The surface this antibody covered was a stretch of strands and adjoining loops on a DUF2187 domain-containing protein from the Bacillus cereus group. It offered a hydrophobic patch of phenylalanine, leucine and valines, several acidic side chains and an arginine. Every structure here was computed, as was every verdict on binding, and nothing was measured.

The target sequence: MDHNTKVKLGDYVQFLYRKNSNLQLTGFVVNILQNTIVVDITEMVDIEVDDVRQVVKHGYYNKVVPTQIKNNAS

The starting antibody Fv: VH: QVQLQQPGAELVKPGTSMKLSCKASGYTFTNYRMHWVKQRPGQGLEWIGMIIPQNGITKYNENFKSKATLTVDKSSSTAYMQFSSLTSEDSAVYYCVRTLNGFVSPDYALAYWGQGTTLTVSS VL: DIVLTQSPASLAVSLGQRATISCRASESLIFLDTNQLHWYQQKPGQPPKLLIFRASTLESGIPVRFSGSGSRTDFTLTINPVEADDVATYYCHQDLRYPATFGSGTKLEIK

Predicted complex (target, then binder):
């Protein structure tokens, strides 16, 4: 039984980059499809991945607690 | 009903810093991404960057990373762009722009535009 | 950076005729089954206005005489029939990769 049995829009996930399995990416879910999720990786900095979105198959990501996110407070 | 209110014009001297405002109304400010776009007189559009007010995530065009800082004030539903060390090359119209869909959407289409602030940097 | 090349730079069309504006991307804009390309209209003295998103989906309130087509790298905005209210500059825009980029614009005039 999967400990993270459901993912929702806005949840944070970690997964390996398809083109380089040495690169772990973190982002938040912006779409949930039958076999995949779409993840926005905008918050990743100083990486050589310019894609706005990644497609990840179910079973190939882990739900995570958000790391420190820079909040803009006045 | 969605409105993004920007000051019409700002006149500043070179070498100063400045903060442009974008007051949002007619929607839940934290639910949508905010983008900023530059347009020099008679020229095309250039993407500066974006901010997600809900979680503070920002992304910048490399050309603007050392020039601009994007922030928000959630309590007043206002987005800001802070300039550092202005030059005449910064003279342009600056738009704040809200996305069509909420921030957890795969779409970045730029649906709601402010009227723009005309910034003039002149000695 | 993804370069968007628009052609022509300017276009003069008679009222009632068809206008065709091209946008070519330096790489494919496909994400899954959608094209991450959008079209905007900017009338003199006004901010840009979203016309079409994801290459072919018409924004709410935009007249059906505007349409978008194309896929991958080649995209077209069609205005048919052209009306006087259509005098503007038209921009394409991609959000597939950072930084987001715009085409250089196509100015439409009535001849």
């Amino acid at each position: 039984m999967d400990h993270n049995t459901k993912v929702k829009l806005g949840d944070y996930v970690q997964f390996l980059y398809r083109k380089n399995s040495n690169l772990q990416l973190t982002g938040f879910v912006v779409n949930i499809l039958q076999n995949t999720i779409v993840v926005d990786i905008t918050e990743m900095v100083d990486i050589e991945v310019d894609d706005v979105r990644q497609v990840v198959k179910h079973g190939y990501y882990n739900k995570v607690v958000p790391t420190q996110i820079k909040n803009n407070a006045s | 009903q969605v409105q993004l209110q920007q000051p019409g014009a700002e006149l500043v001297k070179p070498g100063t810093s400045m903060k442009l405002s974008c007051k949002a109304s007619g929607y839940t400010f934290t639910n949508y991404r905010m983008h900023w776009v530059k347009q020099r007189p008679g020229q095309g559009l250039e993407w500066i960057g974006m901010i997600i007010p809900q979680n503070g995530i920002t992304k910048y065009n490399e050309n603007f990373k050392s020039k601009a800082t994007l922030t928000v004030d959630k309590s007043s539903s206002t987005a800001y762009m802070q300039f550092s060390s202005l030059t005449s090359e910064d003279s342009a119209v600056y738009y704040c722009v809200r996305t069509l869909n909420g921030f957890v959407s795969p779409d970045y289409a730029l649906a709601y535009w402010g009227q723009g602030t005309t910034l003039t940097v002149s000695s | 950076d993804i370069v968007l090349t628009q052609s022509p730079a300017s276009l003069a069309v008679s009222l009632g005729q068809r206008a065709t504006i091209s946008c070519r991307a330096s790489e494919s804009l496909i994400f899954l089954d959608t094209n991450q390309l959008h079209w905007y209209q900017q009338k003199p003295g006004q901010p840009p206005k979203l016309l079409i998103f994801r290459a072919s989906t018409l924004e709410s309130g935009i007249p059906v005489r505007f349409s978008g087509s194309g896929s991958r790298t080649d995209f077209t905005l069609t205005i048919n029939p052209v009306e006087a209210d259509d005098v503007a500059t038209y921009y394409c825009h991609q959000d597939l990769r950072y930084p987001a980029t715009f085409g250089s614009g196509t100015k439409l005039e009535i001849k």

HC and LC mark the antibody's heavy and light chains, each numbered sequentially rather than by an antibody convention. Each variant was compared with the parent sequence, meaning the best design up to that point.

## LC R97T

The first swap, LC R97T, was predicted to be strongly deleterious. LC Arg97, in CDR-L3, had rested against the target's Asp50 and Asp51 and formed a salt bridge with Asp51. With threonine, the antibody could not be placed reliably on the target. A short, neutral side chain presumably lacked the reach and charge to engage that acidic loop.

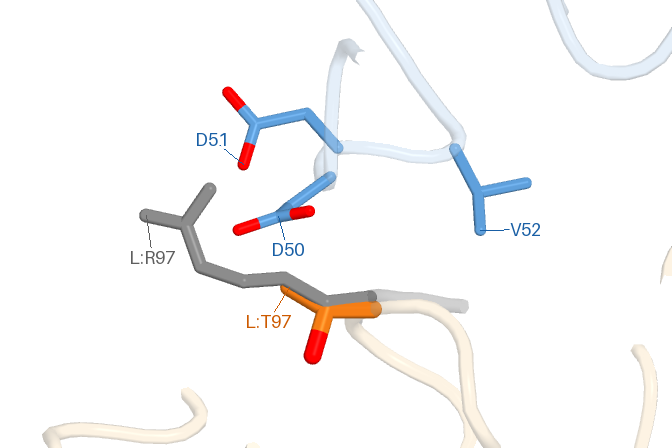
LC R97T beside the target's Asp50, Asp51 and Val52, with the old side chain gray, the new one orange and target residues blue. These views use one predicted model apiece and draw its polar contacts as dashes; a bond that most other predictions lack is treated as absent in the text.

## HC D107S

HC D107S made a poorer predicted binder. In CDR-H3, HC Asp107 had only grazed the target's Arg53, yet the serine variant had no dependable modelled complex. So faint a contact explained little, although a negative charge near that arginine may have helped.

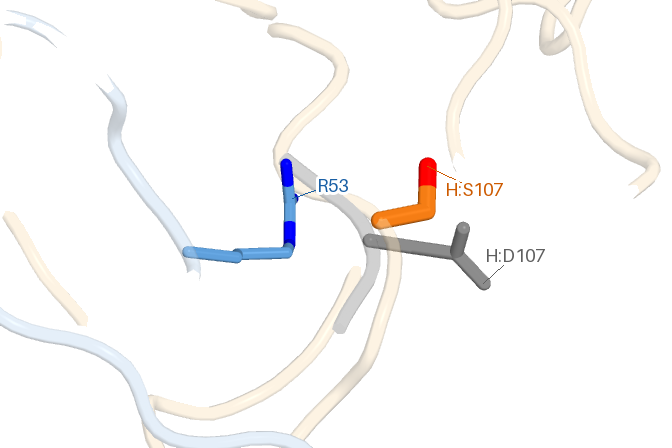
HC D107S near the target's Arg53.

## HC V104L

With HC V104L, the modelled interaction got stronger. The valine, in CDR-H3, had packed against the target's Leu9 and Phe28, and leucine kept both while also reaching Gly10. Glycine has no side chain, so it probably left room for a longer hydrophobic neighbor to fill. Elsewhere, HC Asn55 lost its hydrogen bond to the target's Tyr12, but the variant still became the parent sequence.

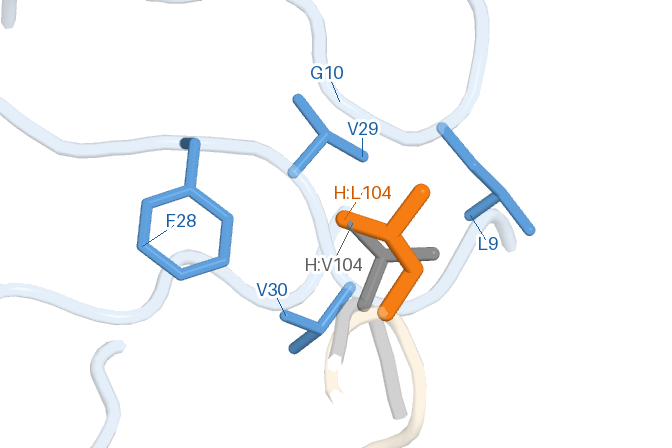
HC V104L among the target's Leu9, Gly10, Phe28, Val29 and Val30.

## LC L32W

LC L32W was predicted to be very harmful. LC Leu32, in CDR-L1, had lain against the target's Val55, a simple pairing of aliphatic side chains. The tryptophan variant gave no trustworthy arrangement of the complex. Its large, rigid ring system may have been too much for the space.

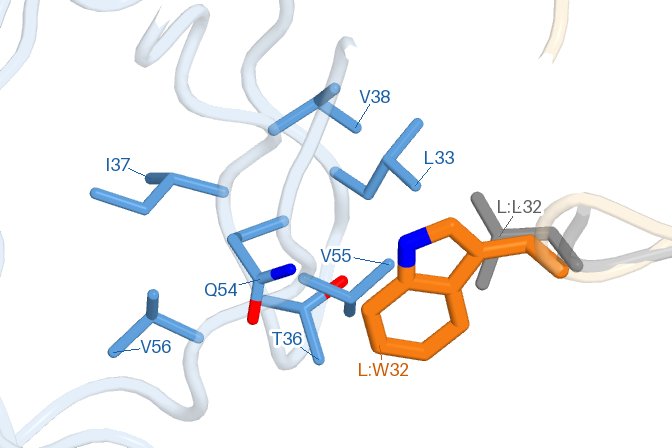
LC L32W, laid onto the parent sequence's pose, near target residues including Leu33, Val38 and Val55.

## LC R97L

The modelled interaction became far weaker with LC R97L. In this parent sequence, LC Arg97 again lay against the target's Asp50 and Asp51, now with its salt bridge to Asp50. Leucine, like threonine, left the binding geometry uncertain. Since neither a polar nor a hydrophobic neutral residue had substituted, the positive charge on a long arm was probably what mattered.

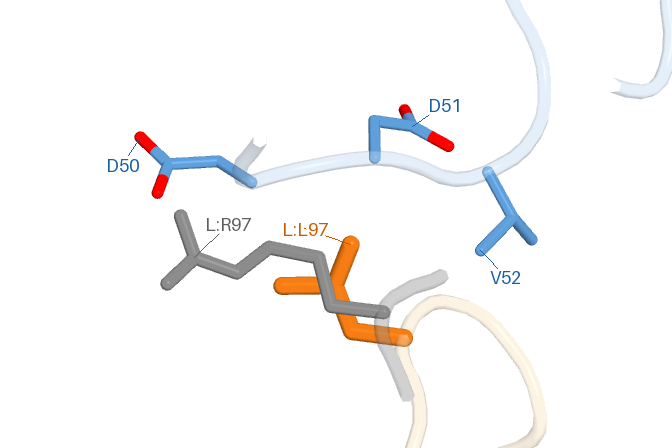
LC R97L beside the target's Asp50, Asp51 and Val52.

## HC I57N

HC I57N was predicted to be deleterious. The isoleucine, in CDR-H2, had touched the target's Phe28 and Glu43. Asparagine stayed against Glu43 and hydrogen-bonded to it, but left Phe28. HC Asn55 also gained a hydrogen bond to Glu43, and LC Gln36 settled against the target's Arg53. The new polar bonds, which must compete with water, apparently did not repay the lost hydrophobic contact.

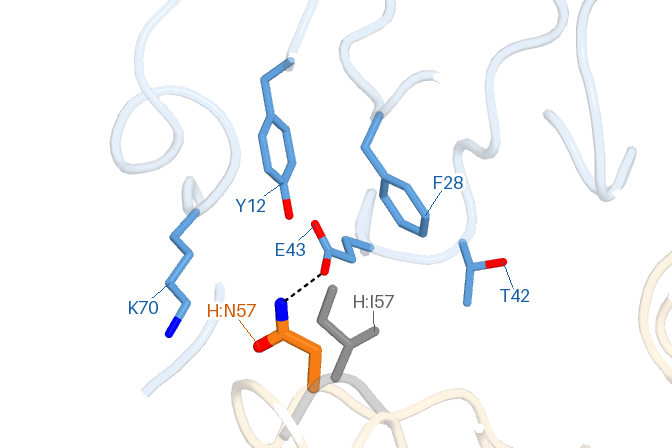
HC I57N with nearby target residues, including Phe28, Thr42 and Glu43.

## HC Y108T

A much poorer predicted binder came from HC Y108T. HC Tyr108, in CDR-H3, had hydrogen-bonded to the target's Asp40 while packing against Val52 and Arg53. With threonine, no convincing complex emerged. Threonine also carries a hydroxyl, but close to the backbone, so it probably could neither reach Asp40 nor replace the ring's broad surface.

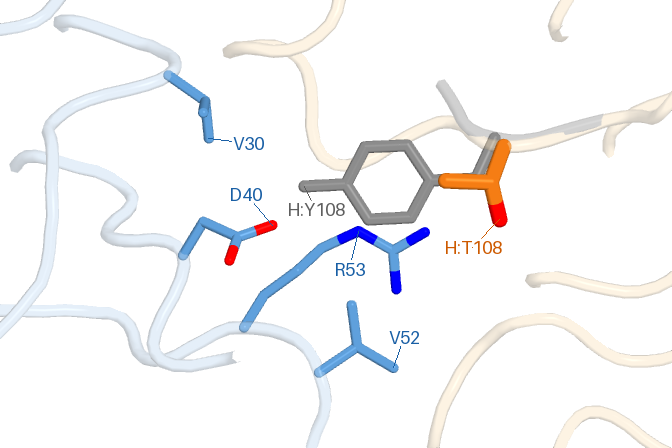
HC Y108T, laid onto the parent sequence's pose, with the target's Val30, Asp40, Val52 and Arg53.

## LC L96Y

LC L96Y weakened the modelled interaction. LC Leu96, in CDR-L3, had met the target's Val52 through a hydrogen bond between their backbones. Tyrosine preserved that bond, and its ring found no contact of its own. Elsewhere, LC Gln36 came against the target's Arg53, while HC Lys59 lost its hydrogen bond to the backbone of the target's Met44. The extra bulk may have shifted the fit slightly.

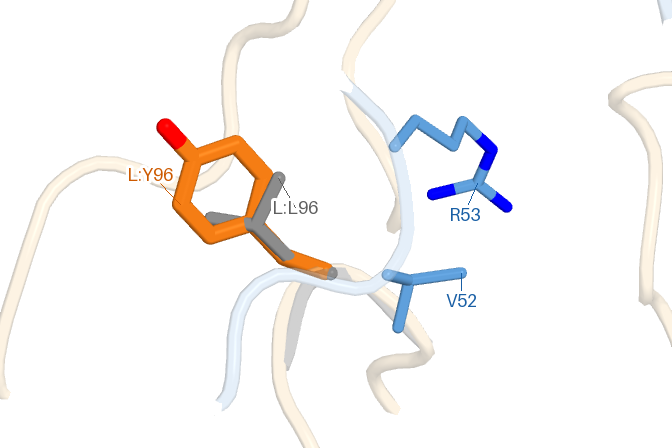
LC L96Y next to the target's Val52 and Arg53.

## LC Y98I

The swap LC Y98I was predicted to be harmful. LC Tyr98, in CDR-L3, had hydrogen-bonded to the target's Thr42, packed against Thr42 and Val52, and bonded backbone to backbone with Asp50. Isoleucine kept the Val52 and Asp50 contacts but lost Thr42, probably because it lacked tyrosine's length and hydroxyl.

The surroundings rearranged too. HC Ile52 and HC Ile57 picked up Thr42, and LC Gln36 hydrogen-bonded to the target's Arg53. Meanwhile HC Leu104 lost the target's Leu9, and LC Leu96 lost its backbone bond to Val52.

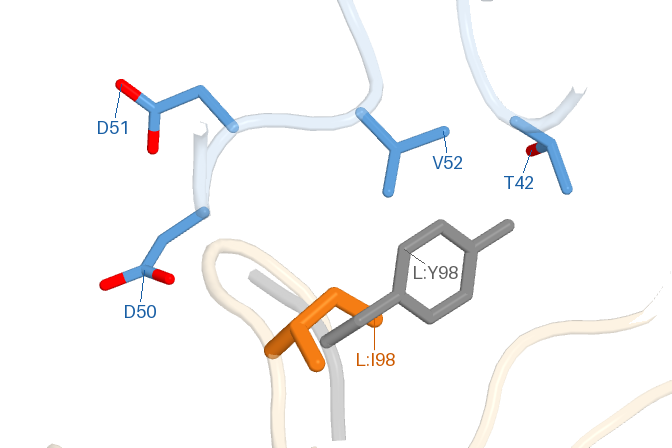
LC Y98I with the target's Thr42, Asp50, Asp51 and Val52.

## HC K59T

For HC K59T, the prediction was severely deleterious. HC Lys59, in CDR-H2, had stretched along the target's Thr42 and hydrogen-bonded to the backbone of Met44. The threonine variant could not be positioned with any certainty. Its short, branched side chain was likely unable to span that distance.

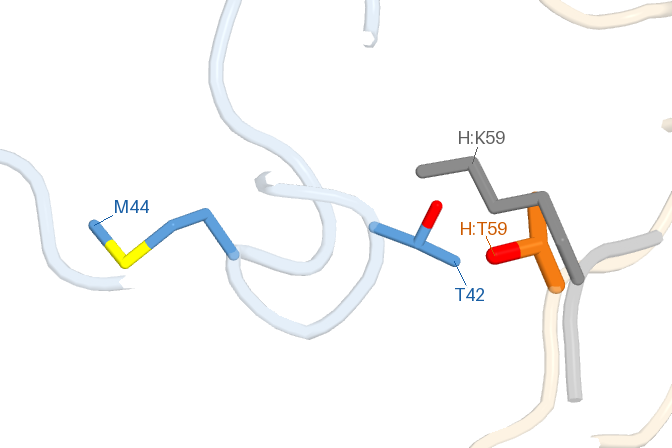
HC K59T near the target's Thr42 and Met44.

## HC S105N

HC S105N made the modelled interaction much weaker. HC Ser105, in CDR-H3, had merely brushed the target's Val30, yet asparagine left the complex poorly defined. The contacts did not account for so large an effect. Perhaps the loop needed a small residue there to keep its shape.

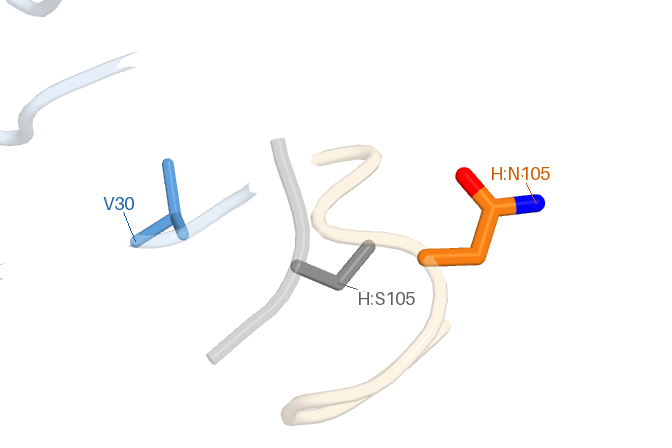
HC S105N, laid onto the parent sequence's pose, beside the target's Val30.

## LC D95L

LC D95L gave a far poorer predicted binder. LC Asp95, in CDR-L3, had held the target's Arg53 through a salt bridge and a backbone hydrogen bond. No reliable complex was found with leucine. Although similar to aspartate in shape, it offered the arginine no opposite charge, which probably explained the loss.

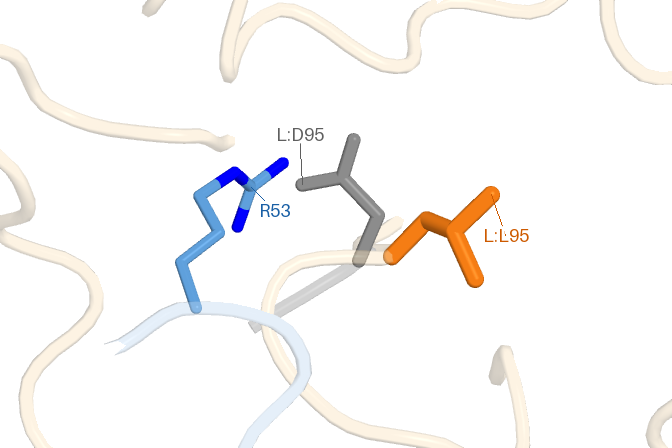
LC D95L, laid onto the parent sequence's pose, beside the target's Arg53.

## LC A100S

LC A100S was predicted to be neutral. Neither alanine nor serine at this CDR-L3 position made a lasting contact with the target, so the added hydroxyl seemingly had little to gain or disturb. The parent sequence kept its alanine.

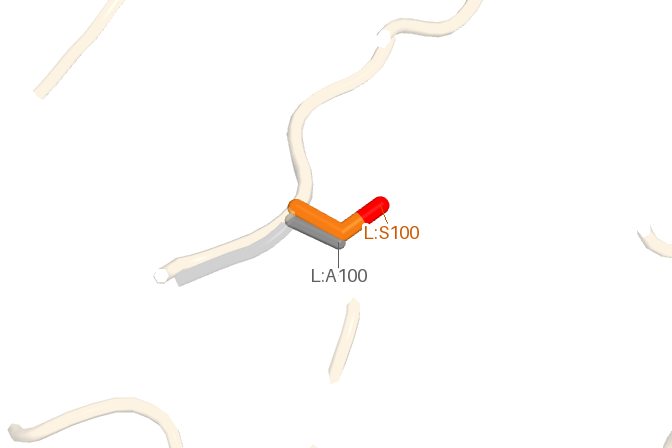
LC A100S, with no target residue close enough to be drawn.

## HC I57T

The modelled interaction got weaker with HC I57T. Where isoleucine had touched the target's Phe28 and Glu43, threonine touched Thr42 and Glu43. HC Asn55 gained a hydrogen bond to Glu43, and LC Gln36 packed against the target's Arg53 and hydrogen-bonded to it. Both polar replacements had now given up Phe28, suggesting that hydrophobic bulk served this position better than additional hydrogen bonds nearby.

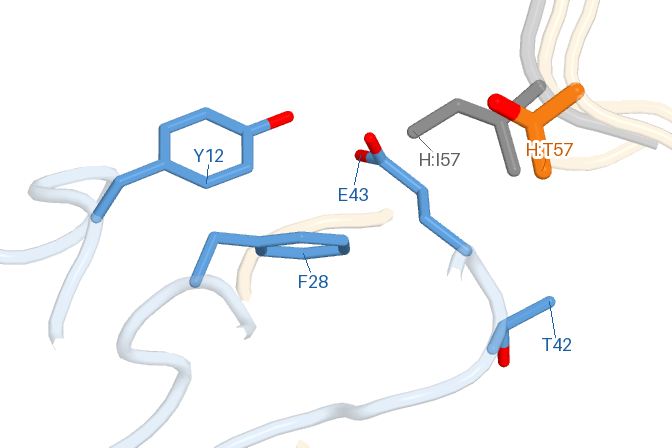
HC I57T among the target's Tyr12, Phe28, Thr42 and Glu43.

## LC L96F

LC L96F was a poorer predicted binder than the parent sequence. The backbone bond to the target's Val52 survived, and LC Gln36 gained packing and a hydrogen bond with the target's Arg53. No lost contact explained the result. Because the HC Lys59 bond stayed this time, aromatic bulk seemed the likelier problem shared with tyrosine.

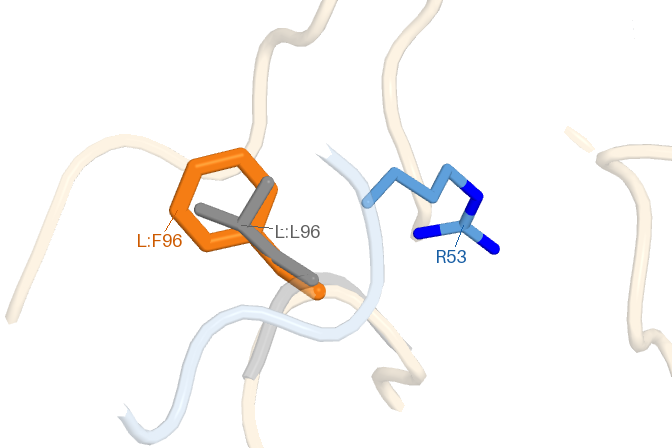
LC L96F near the target's Arg53.

## HC P106D

HC P106D was predicted to be beneficial. The proline, in CDR-H3, had packed against the target's Val30 and Asn31 and made a backbone hydrogen bond to Arg53. Aspartate retained all of that and added a hydrogen bond to Asn31, whose amide is a natural partner for a carboxylate. That addition plausibly drove the gain, even though HC Lys59 lost its bond to the backbone of the target's Met44. This variant became the parent sequence, now carrying HC V104L + P106D.

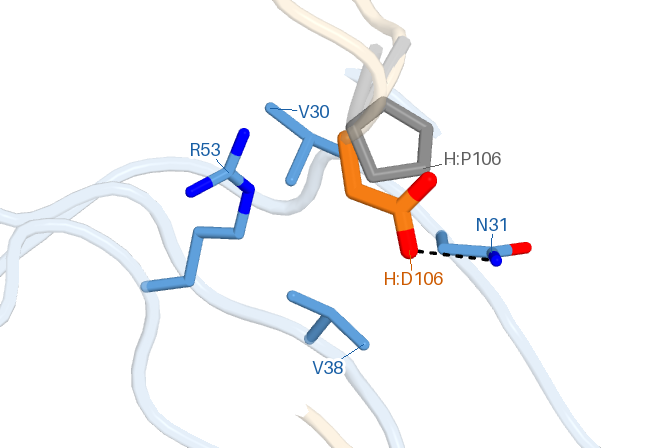
HC P106D with the target's Val30, Asn31, Val38 and Arg53.

## LC A100W

LC A100W was predicted to be helpful, and it was carried forward. Like alanine, tryptophan made no persistent contact with the target, so the contacts offered no explanation. The large ring may have supported the antibody's own loops in a way that serine, tried on an earlier parent sequence, could not.

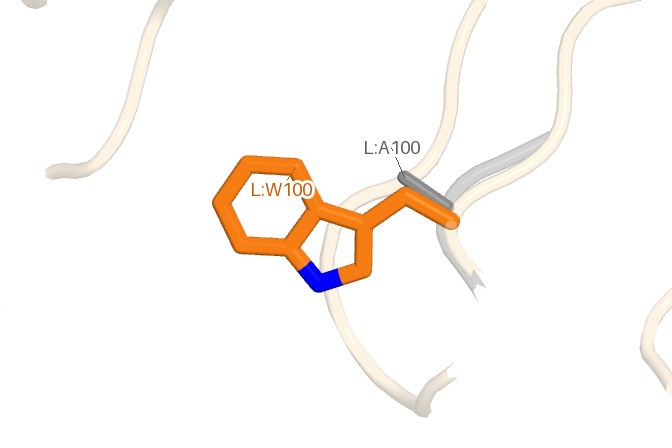
LC A100W, with no target residue near enough to appear.

## What this target wanted

The best design combined HC V104L + HC P106D + LC A100W. It was a far better predicted binder than the start, with a confidently modelled interface.

Its sequence: VH: QVQLQQPGAELVKPGTSMKLSCKASGYTFTNYRMHWVKQRPGQGLEWIGMIIPQNGITKYNENFKSKATLTVDKSSSTAYMQFSSLTSEDSAVYYCVRTLNGFLSDDYALAYWGQGTTLTVSS VL: DIVLTQSPASLAVSLGQRATISCRASESLIFLDTNQLHWYQQKPGQPPKLLIFRASTLESGIPVRFSGSGSRTDFTLTINPVEADDVATYYCHQDLRYPWTFGSGTKLEIK

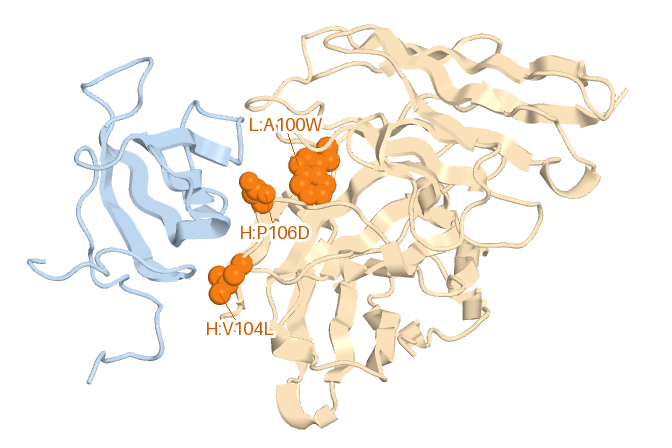
The whole final complex, with the target pale blue, the antibody pale orange and the side chains that differ from the start as orange spheres.

The predictions favored matching the target's charges, with arginine at LC 97 for Asp50 and Asp51, and aspartate at LC 95 for Arg53. Aspartate was also preferred at HC 106, where it bonded to Asn31, and at HC 107. Reach appeared to matter as well: tyrosine at HC 108 for Asp40, tyrosine at LC 98 for Thr42, and lysine at HC 59 alongside Thr42.

On the hydrophobic surface, the models favored aliphatic side chains, namely leucine at HC 104 over Leu9, Gly10 and Phe28, isoleucine at HC 57 near Phe28 and Glu43, and leucine at LC 32 against Val55. The salt bridge from HC Arg33 to Asp40 and the packing of HC Ile52, HC Phe103 and LC Phe31 were present at both start and finish, but were never tested by a swap.

The predictions argued against neutralizing the salt bridges, shortening the tyrosines or the lysine, making HC 57 polar, enlarging HC 105, or putting aromatic rings at LC 32 or LC 96. The one place where they favored a new ring was LC 100, which stayed clear of the target.